Scientist: The target is a bacterial type I restriction-modification system subunit M N-terminal domain-containing protein: MNQAVHNKLVSFIWSIADDCLRDVYKRGKYRDVILPMVVLRRLDALLEPTKEAVLDEIDFQINTAGLKELDDSGLKDASGYVFYNTSKWTLQKLYNTATNSSAILEANFTEYLNGFSQNVIEIIDKFKLKAQIKHMASKDVLLDVLEKFTSRYINLTDKETLDPDGKKLPALTNLGMGYVYEELIRKFNI

The starting minibinder is: MSDNEEAVEFAAEQLKERYGDFDAEEFRKVVASGDVELMIKFLSRYIDSPSEAPSYAFYFLIFKP

Folding the sequences together gives this model.
């Protein structure tokens, strides 16, 4: 287990609350944003390498196979997971194309969330993520939070990356993600 | 042990440490099922946070490729 790498991730993500949410949420409510967002970022990162395959599968199902409704199993096969996203968006694209309009960003983020497979949408509804996105947009902090979670200084993907300084950031395993998640829970309960 | 199995066991250990009556055997079966509603329902027996139990369900979806 790469403890130093995981502790650096935890510290970075923990700091998002103080950097972005301090004047927007009470301290006891940071978890209602940070915990869903860190897991969302992990899922988004895992879906990113097969995003084009999923979009191609959608095009095939509609324009070649002539399906009236998308076939769930074909989309899961294309994504490589039991979940997928049919929107054009990734979190990185939402950040990269953001304008000065919080309303446009909120609308695009909502389109992104609505693009998930039903099993993910059910979870998004359970922790009220759309309400958190709306609230952050209304307080003009949604872009800042999105920037932090898509920062090149952290790696929540399952592939090695390079930070802006050329330093290698090792892939995050599912065990490593579990460590990060549990440490964030511990910090929010203190 | 696979990465996914290690992640599930780590989570079970953390939850058992926090909740002394946590049923780790049922937890493993629930995670293996891939049933999101069942997982949220099971975890909500122990976790009263409206975001924490669903966030676990979110995280464990990864384990059912």
């Amino acid at each position: 287990m790469n403890q130093a790498v995981h502790n650096k991730l935890v510290s970075f993500i923990w700091s998002i609350a103080d950097d972005c949410l301090r004047d927007v949420y009470k301290r006891g409510k940071y978890r209602d944003v940070i915990l869903p967002m860190v897991v969302l970022r992990r899922l988004d990162a895992l879906l990113e390498p097969t995003k084009e395959a999923v979009l191609d599968e959608i095009d095939f199902q509609i324009n070649t196979a002539g399906l009236k409704e998308l076939d769930d199993s074909g989309l899961k096969d294309a994504s490589g997971y039991v979940f997928y996203n049919t929107s054009k968006w990734t979190l990185q694209k939402l950040y990269n194309t953001a304008t000065n309009s919080s309303a446009i960003l909120e609308a695009n983020f909502t389109e992104y969330l609505n693009g998930f497979s039903q099993n993910v949408i059910e979870i998004i509804d359970k922790f009220k993520l759309k309400a958190q996105i709306k609230h952050m947009a209304s307080k003009d902090v949604l872009l800042d939070v999105l920037e932090k979670f898509t920062s090149r200084y952290i790696n929540l993907t399952d592939k090695e990356t390079l930070d802006p300084d050329g330093k290698k950031l090792p892939a995050l395993t599912n065990l490593g993600m579990g460590y990060v998640y549990e440490e964030l829970i511990r910090k929010f309960n203190i | 042990m696979s990465d996914n199995e290690e992640a599930v066991e780590f989570a079970a250990e953390q939850l058992k440490e926090r909740y002394g009556d946590f049923d780790a055997e049922e937890f493993r079966k629930v995670v293996a099922s891939g049933d999101v509603e069942l997982m949220i329902k099971f975890l909500s027996r122990y976790i009263d946070s409206p975001s924490e139990a669903p966030s676990y369900a979110f995280y464990f979806l990864i384990f059912k490729p």

Colleague: All the structures and binding outcomes we discuss are computed by a prediction model, not measured.

Scientist: What verdict would you give Q14K/K64E for binding the target?

Colleague: Favourable; predicted binding goes up, and this becomes the running best. Binder position 14, in helix 1, still lies against target E182, and loop position 64 still touches target V82. Binder S51 gains a hydrogen bond to the backbone of target R31. A lysine may suit the acidic E182, but no salt bridge appears, and neither mutation can be credited alone.

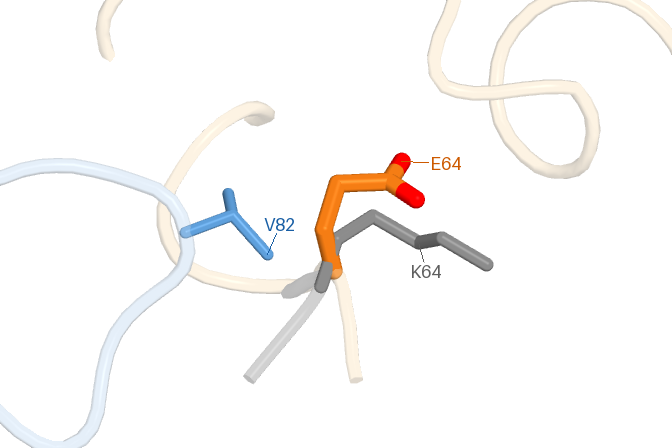
K64E beside target V82, with the old side chain gray, the new one orange and target residues blue. Each close-up shows one of several predicted models, with close polar atoms joined by dashes; a bond that most other predictions lack is treated as absent in the text.

Scientist: Identify the impact of E37D/L61I on binding strength.

Colleague: Predicted strength decreases, so both are dropped. In binder helix 3, D37 adds a salt bridge to target K126 but remains near the like charge of E122. In helix 4, I61 keeps target F83 and trades V82 for L43 and N119. Binder S51 loses its hold on target R31 and P36. Either mutation could be responsible.

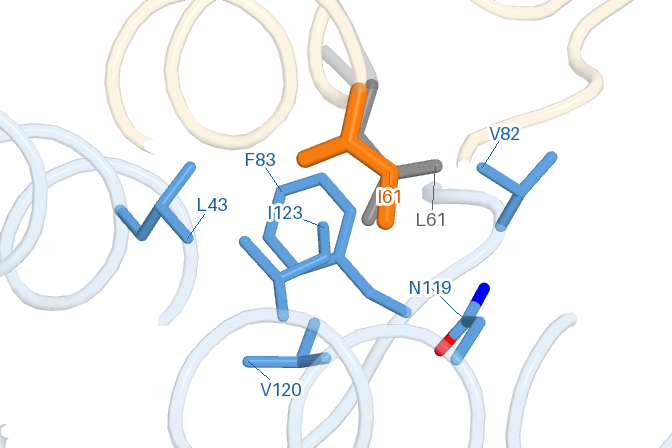
L61I among target L43, V82, F83 and N119.

Scientist: Say we engineer E6L into the running best. Gain, loss, or no real change?

Colleague: No real change is predicted, so E6 stays. Either side chain at this helix 1 position rests against target L175. Pairing two leucines sounds attractive, but it brings no new partner.

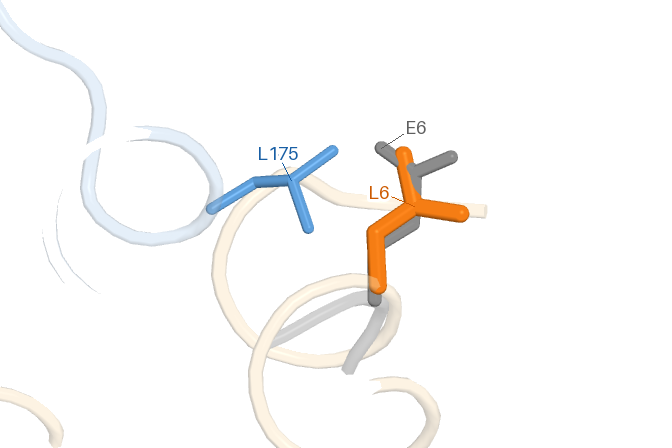
E6L next to target L175.

Scientist: What is your verdict on E52Y/I62L, both in helix 4?

Colleague: Unfavourable; modelled binding goes down, and we keep neither. Y52 retains the backbone hydrogen bond to target Y181 and the contact with I185, adding R31 and L35. L62 stays among target L43, L46 and F83 and also reaches N174. Meanwhile, binder S51 loses its bond to target R31, and binder Y56 sits less snugly against target E182. Those losses may outweigh the additions, though I can't assign them to one mutation.

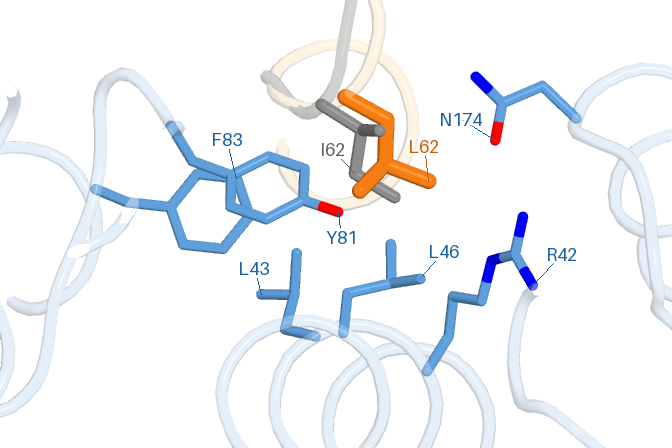
I62L with target L43, L46, F83 and N174.

Scientist: How does P50M/F63I affect binding strength?

Colleague: It decreases in the prediction, and the pair is set aside. Binder position 50, in a loop, only grazes the target with either side chain. In helix 4, I63 meets target N174 just as F63 does. The contacts don't explain the decline, though the rigid proline might help shape the approach to helix 4.

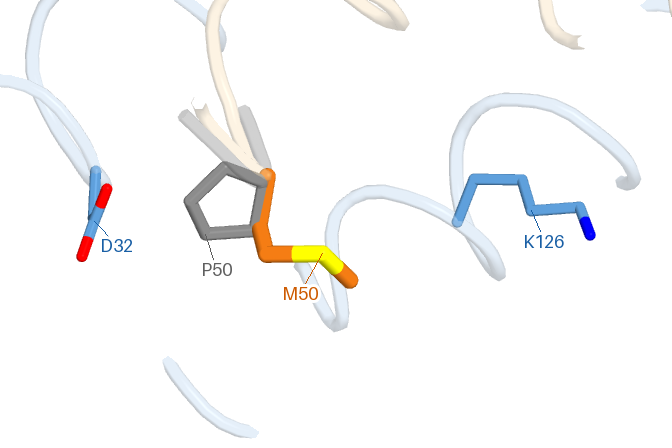
P50M near target D32 and K126.

Scientist: Suppose we make E52V. Gain, loss, or no real change?

Colleague: A predicted loss, so E52 remains. Valine preserves the backbone hydrogen bond to target Y181 but touches I190 instead of I185, and binder S51 again lets go of target R31. Both valine and tyrosine remove a negative charge near that arginine, which may be part of the cost.

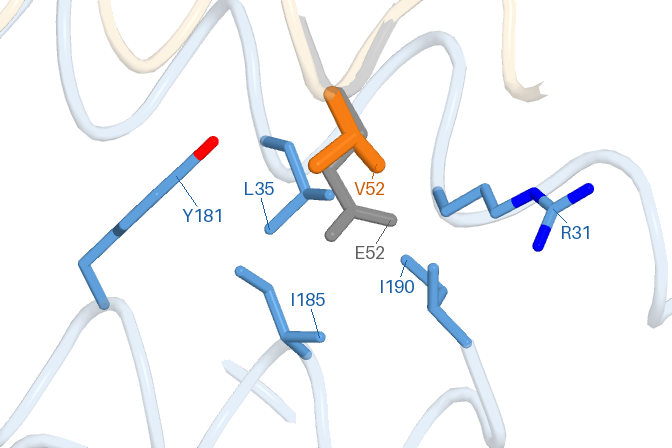
E52V with target R31, Y181, I185 and I190.

Scientist: Your verdict on E37A?

Colleague: Neutral; predicted binding is flat, and the running best stands. Alanine removes the helix 3 charge next to target E122 and makes almost no contact itself. That apparent repulsion seems to cost little, perhaps because water screens it.

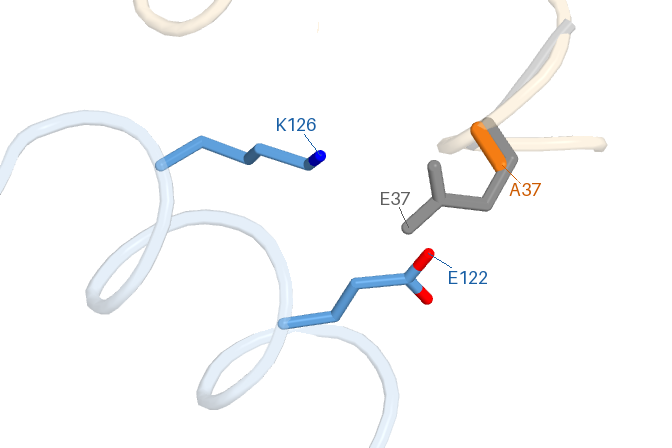
E37A near target E122 and K126.

Scientist: Identify the impact of D3L.

Colleague: Predicted binding strength falls sharply, and the mutation is rejected. At the start of binder helix 1, D3 nestles against target T173 and N174 and hydrogen-bonds to the backbone of N174 and L175. Leucine's side chain cannot accept hydrogen bonds and only brushes L175. Binder A7 also loses target N174, suggesting that the aspartate anchors this end of the helix.

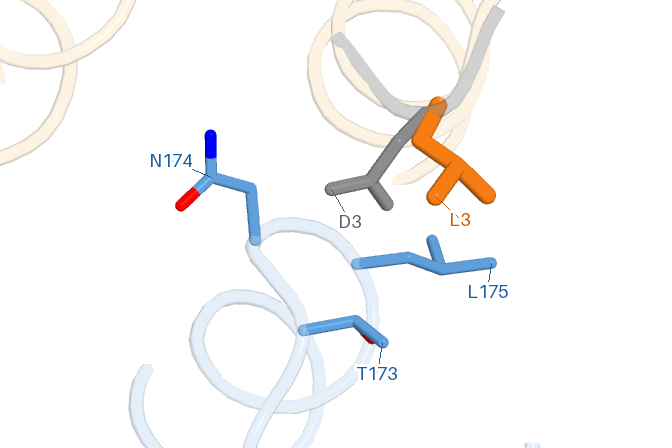
D3L beside target T173, N174 and L175.

Scientist: And with L61S, gain, loss, or no real change?

Colleague: A large predicted loss, so we retain L61. From helix 4, the leucine covers target V82 and F83, whereas serine hardly reaches the target. Binder E64 loses its contact with target V82 too. A small polar group probably leaves this hydrophobic patch poorly covered.

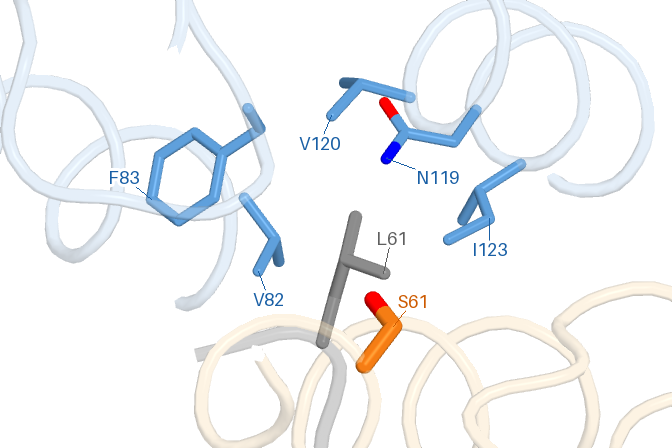
L61S with target V82, F83 and I123.

Scientist: What verdict does Y56S get?

Colleague: Strongly unfavourable; computed binding drops a long way, and Y56 stays. This helix 4 tyrosine lies across target Y181, E182 and I185 and hydrogen-bonds to E182. Serine keeps the backbone bond to Y181 and adds another hydrogen bond to it, but gives up the ring's contacts and the E182 bond. Neighbouring binder E52 also loses its backbone bond to target Y181. The new bond appears to be a poor substitute.

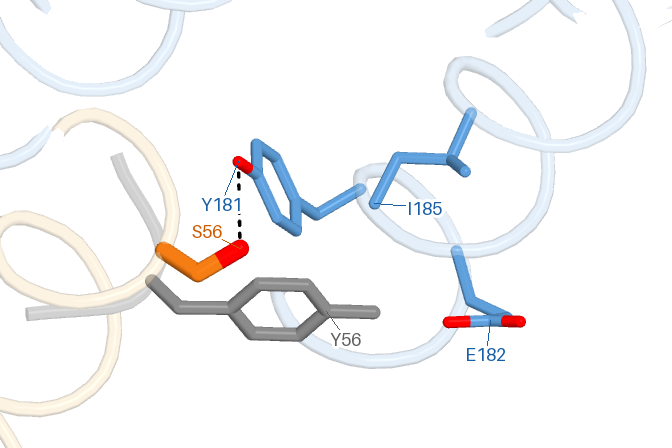
Y56S against target Y181, E182 and I185.

Scientist: What is the impact of P54I?

Colleague: Predicted strength is essentially unaffected, and it isn't adopted. Early in helix 4, isoleucine leans on target K126 and F127 as proline does. Nearby, binder S55 gains a hydrogen bond to target Y181 while binder E52 loses one. Either nonpolar side chain seems adequate here.

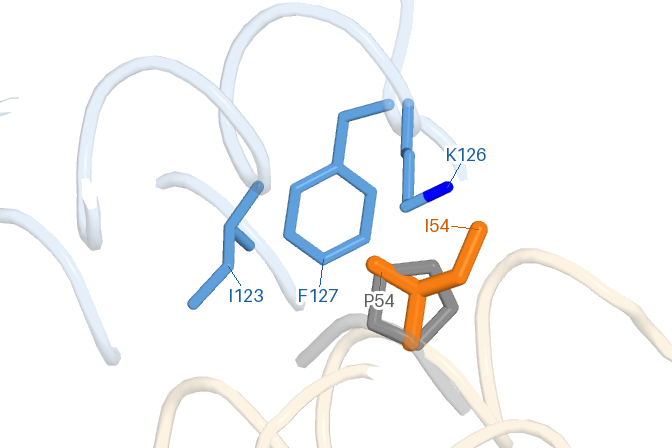
P54I with target K126 and F127.

Scientist: Say we introduce F58L. Gain, loss, or no real change?

Colleague: A predicted gain, making it the running best on top of Q14K/K64E. This helix 4 position points into a hydrophobic pocket formed by target V39, L40, L43, V120, I123 and F127. Leucine reaches all of those except L40, and binder R18 now touches target I185. My inference is that the smaller, more flexible side chain lets the binder seat more comfortably.

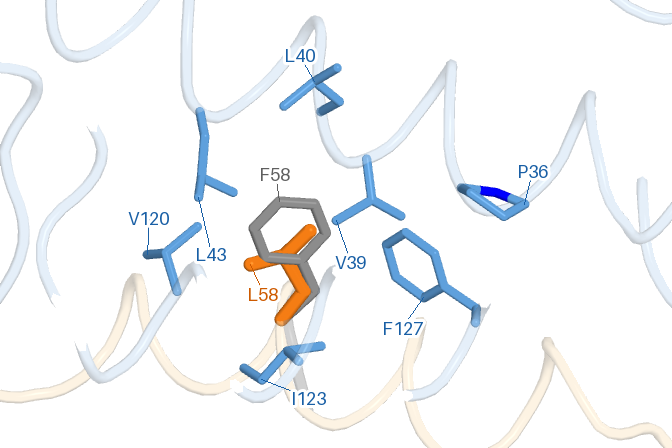
F58L among target V39, L40, L43, V120, I123 and F127.

Scientist: How would you judge Y56Q?

Colleague: Very unfavourable; predicted binding goes far down, and we discard it. Glutamine maintains the backbone bond and contact with target Y181, but loses E182 and I185. Binder R18 also leaves target I185. As with serine, being polar seems insufficient to replace the tyrosine's broad ring and well-placed hydroxyl.

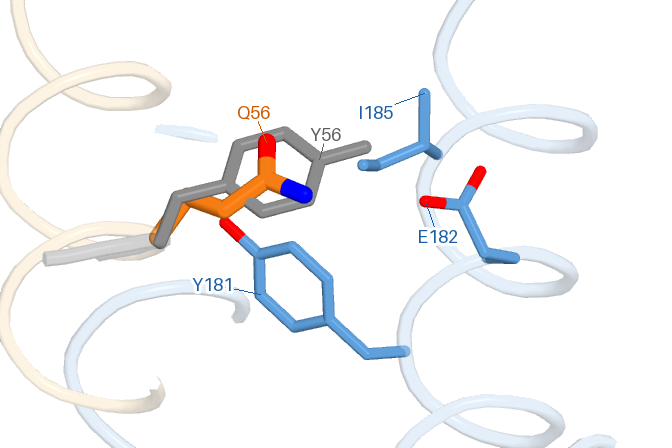
Y56Q beside target Y181, E182 and I185.

Scientist: Identify the impact of K14R/E37I.

Colleague: Modelled strength is about the same, so K14 and E37 stay. Arginine in helix 1 keeps the positive charge and the contact with target E182. Isoleucine in helix 3 only skims target E122 and K126. Binder E52 loses a salt bridge that it makes with target R31 in the running best. Again, removing the charge at 37 brings no evident benefit, though opposing effects could cancel here.

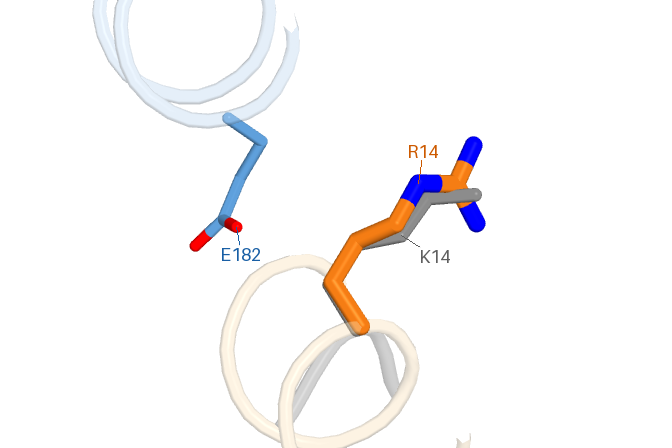
K14R next to target E182.

Scientist: With P54S/Y56F, do you expect gain, loss, or no real change?

Colleague: I expect a loss, and neither carries forward. In helix 4, S54 keeps target F127 but loses K126. F56 stays against target Y181, yet lacks the hydroxyl that bonds to E182 and no longer lies against E182 or I185. The decline is smaller than with serine or glutamine at 56, hinting that the ring itself helps, but the accompanying P54S prevents a clean comparison.

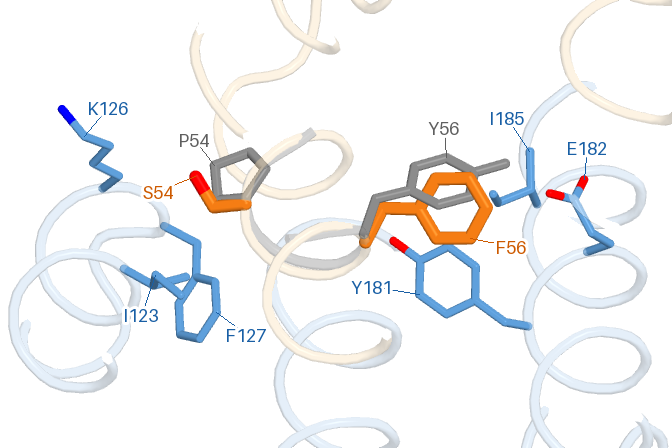
P54S/Y56F with target K126, F127, Y181, E182 and I185.

Scientist: What is the verdict on S51M?

Colleague: Unfavourable; predicted binding goes down, so S51 is kept. Near the start of helix 4, serine hydrogen-bonds to target D32 and tucks against P36. Methionine touches D32 and F127 but forfeits that bond and P36, and the salt bridge from binder E52 to target R31 disappears. A small hydrogen-bond donor seems better suited to the aspartate.

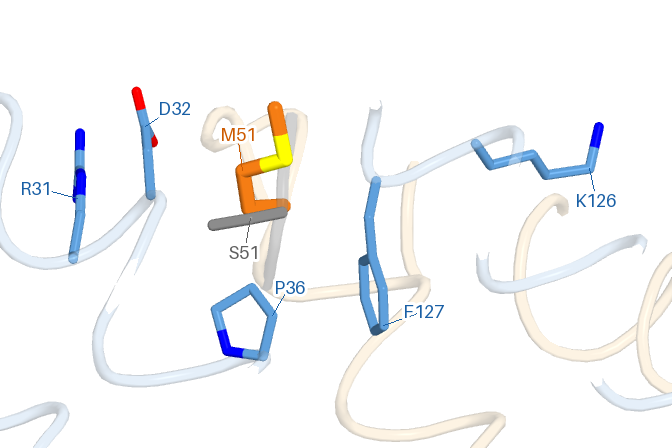
S51M with target R31, D32, P36 and F127.

Scientist: What does Y59K do to binding strength?

Colleague: It is predicted to be about unchanged, and Y59 stays. This helix 4 tyrosine hydrogen-bonds to the backbone of target N174 and G178 and rests on M177 and G178. Lysine gives those up and lies along target V39 and Y181 instead. Its long carbon chain may compensate, so even a well-connected residue can prove replaceable in the predictions.

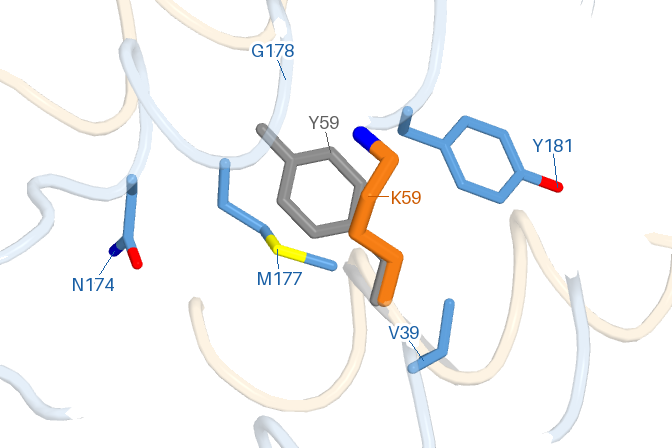
Y59K among target V39, N174, M177, G178 and Y181.

Scientist: Say we put in A11L. Gain, loss, or no real change?

Colleague: No real change in predicted binding, so it isn't taken up. In helix 1, alanine scarcely reaches target E182, while leucine meets both G178 and E182. However, binder A7, R18 and Y56 lose close contact with target N174, I185 and E182, respectively. The added bulk may simply trade some contacts for others.

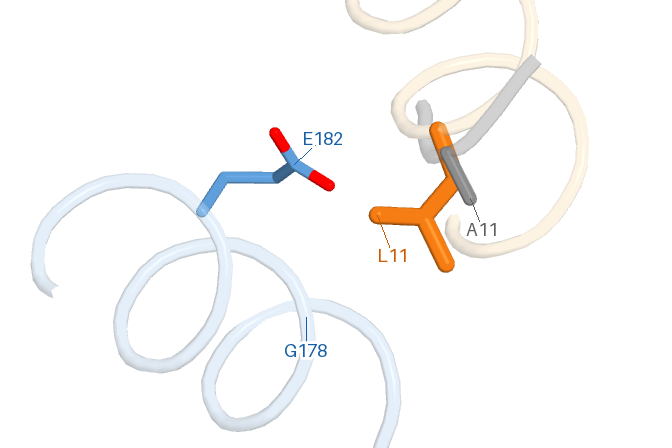
A11L beside target G178 and E182.

Scientist: Which design comes out best overall?

Colleague: The one carrying Q14K/F58L/K64E. It is predicted to bind far better than the start, with a confidently modelled interface. Its sequence is: MSDNEEAVEFAAEKLKERYGDFDAEEFRKVVASGDVELMIKFLSRYIDSPSEAPSYALYFLIFEP

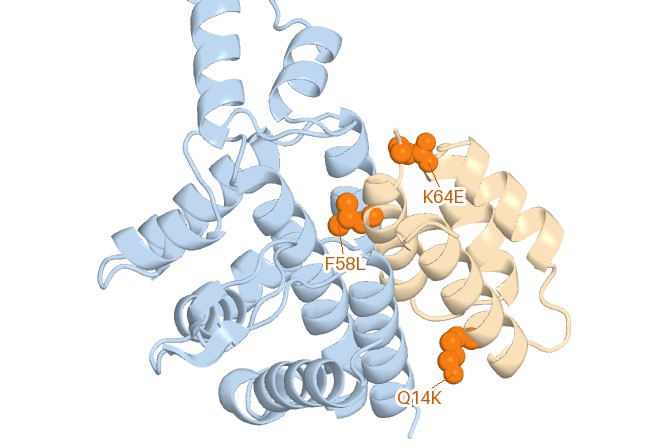
The final complex, with the target pale blue, the binder pale orange and the side chains that differ from the start as orange spheres.

Scientist: So what does this target want from a binder?

Colleague: The predictions favour a helix 4 that combines hydrophobic coverage with specific polar contacts. Binder position 58 prefers leucine to phenylalanine in the pocket around target V39, L43, I123 and F127. Position 61 wants a sizeable hydrophobic side chain, such as leucine, over target V82 and F83. Position 56 favours tyrosine, spanning target Y181, E182 and I185. Serine at 51 suits target D32, and glutamate at 52 suits target R31.

In helix 1, the predictions favour aspartate at binder position 3, bonding to the backbone of target N174 and L175. Lysine at 14 and glutamate at 64 are supported only as a pair. Binder positions 6, 11, 37, 54 and 59 each tolerate a substitution without a predicted gain.

Above all, avoid replacing binder D3 with a greasy residue, shrinking L61 to serine, or exchanging Y56 for a smaller polar side chain. Extra hydrophobic bulk at the margins is no shortcut either: it is predicted to do little at 6 and 11 and to weaken binding at 51.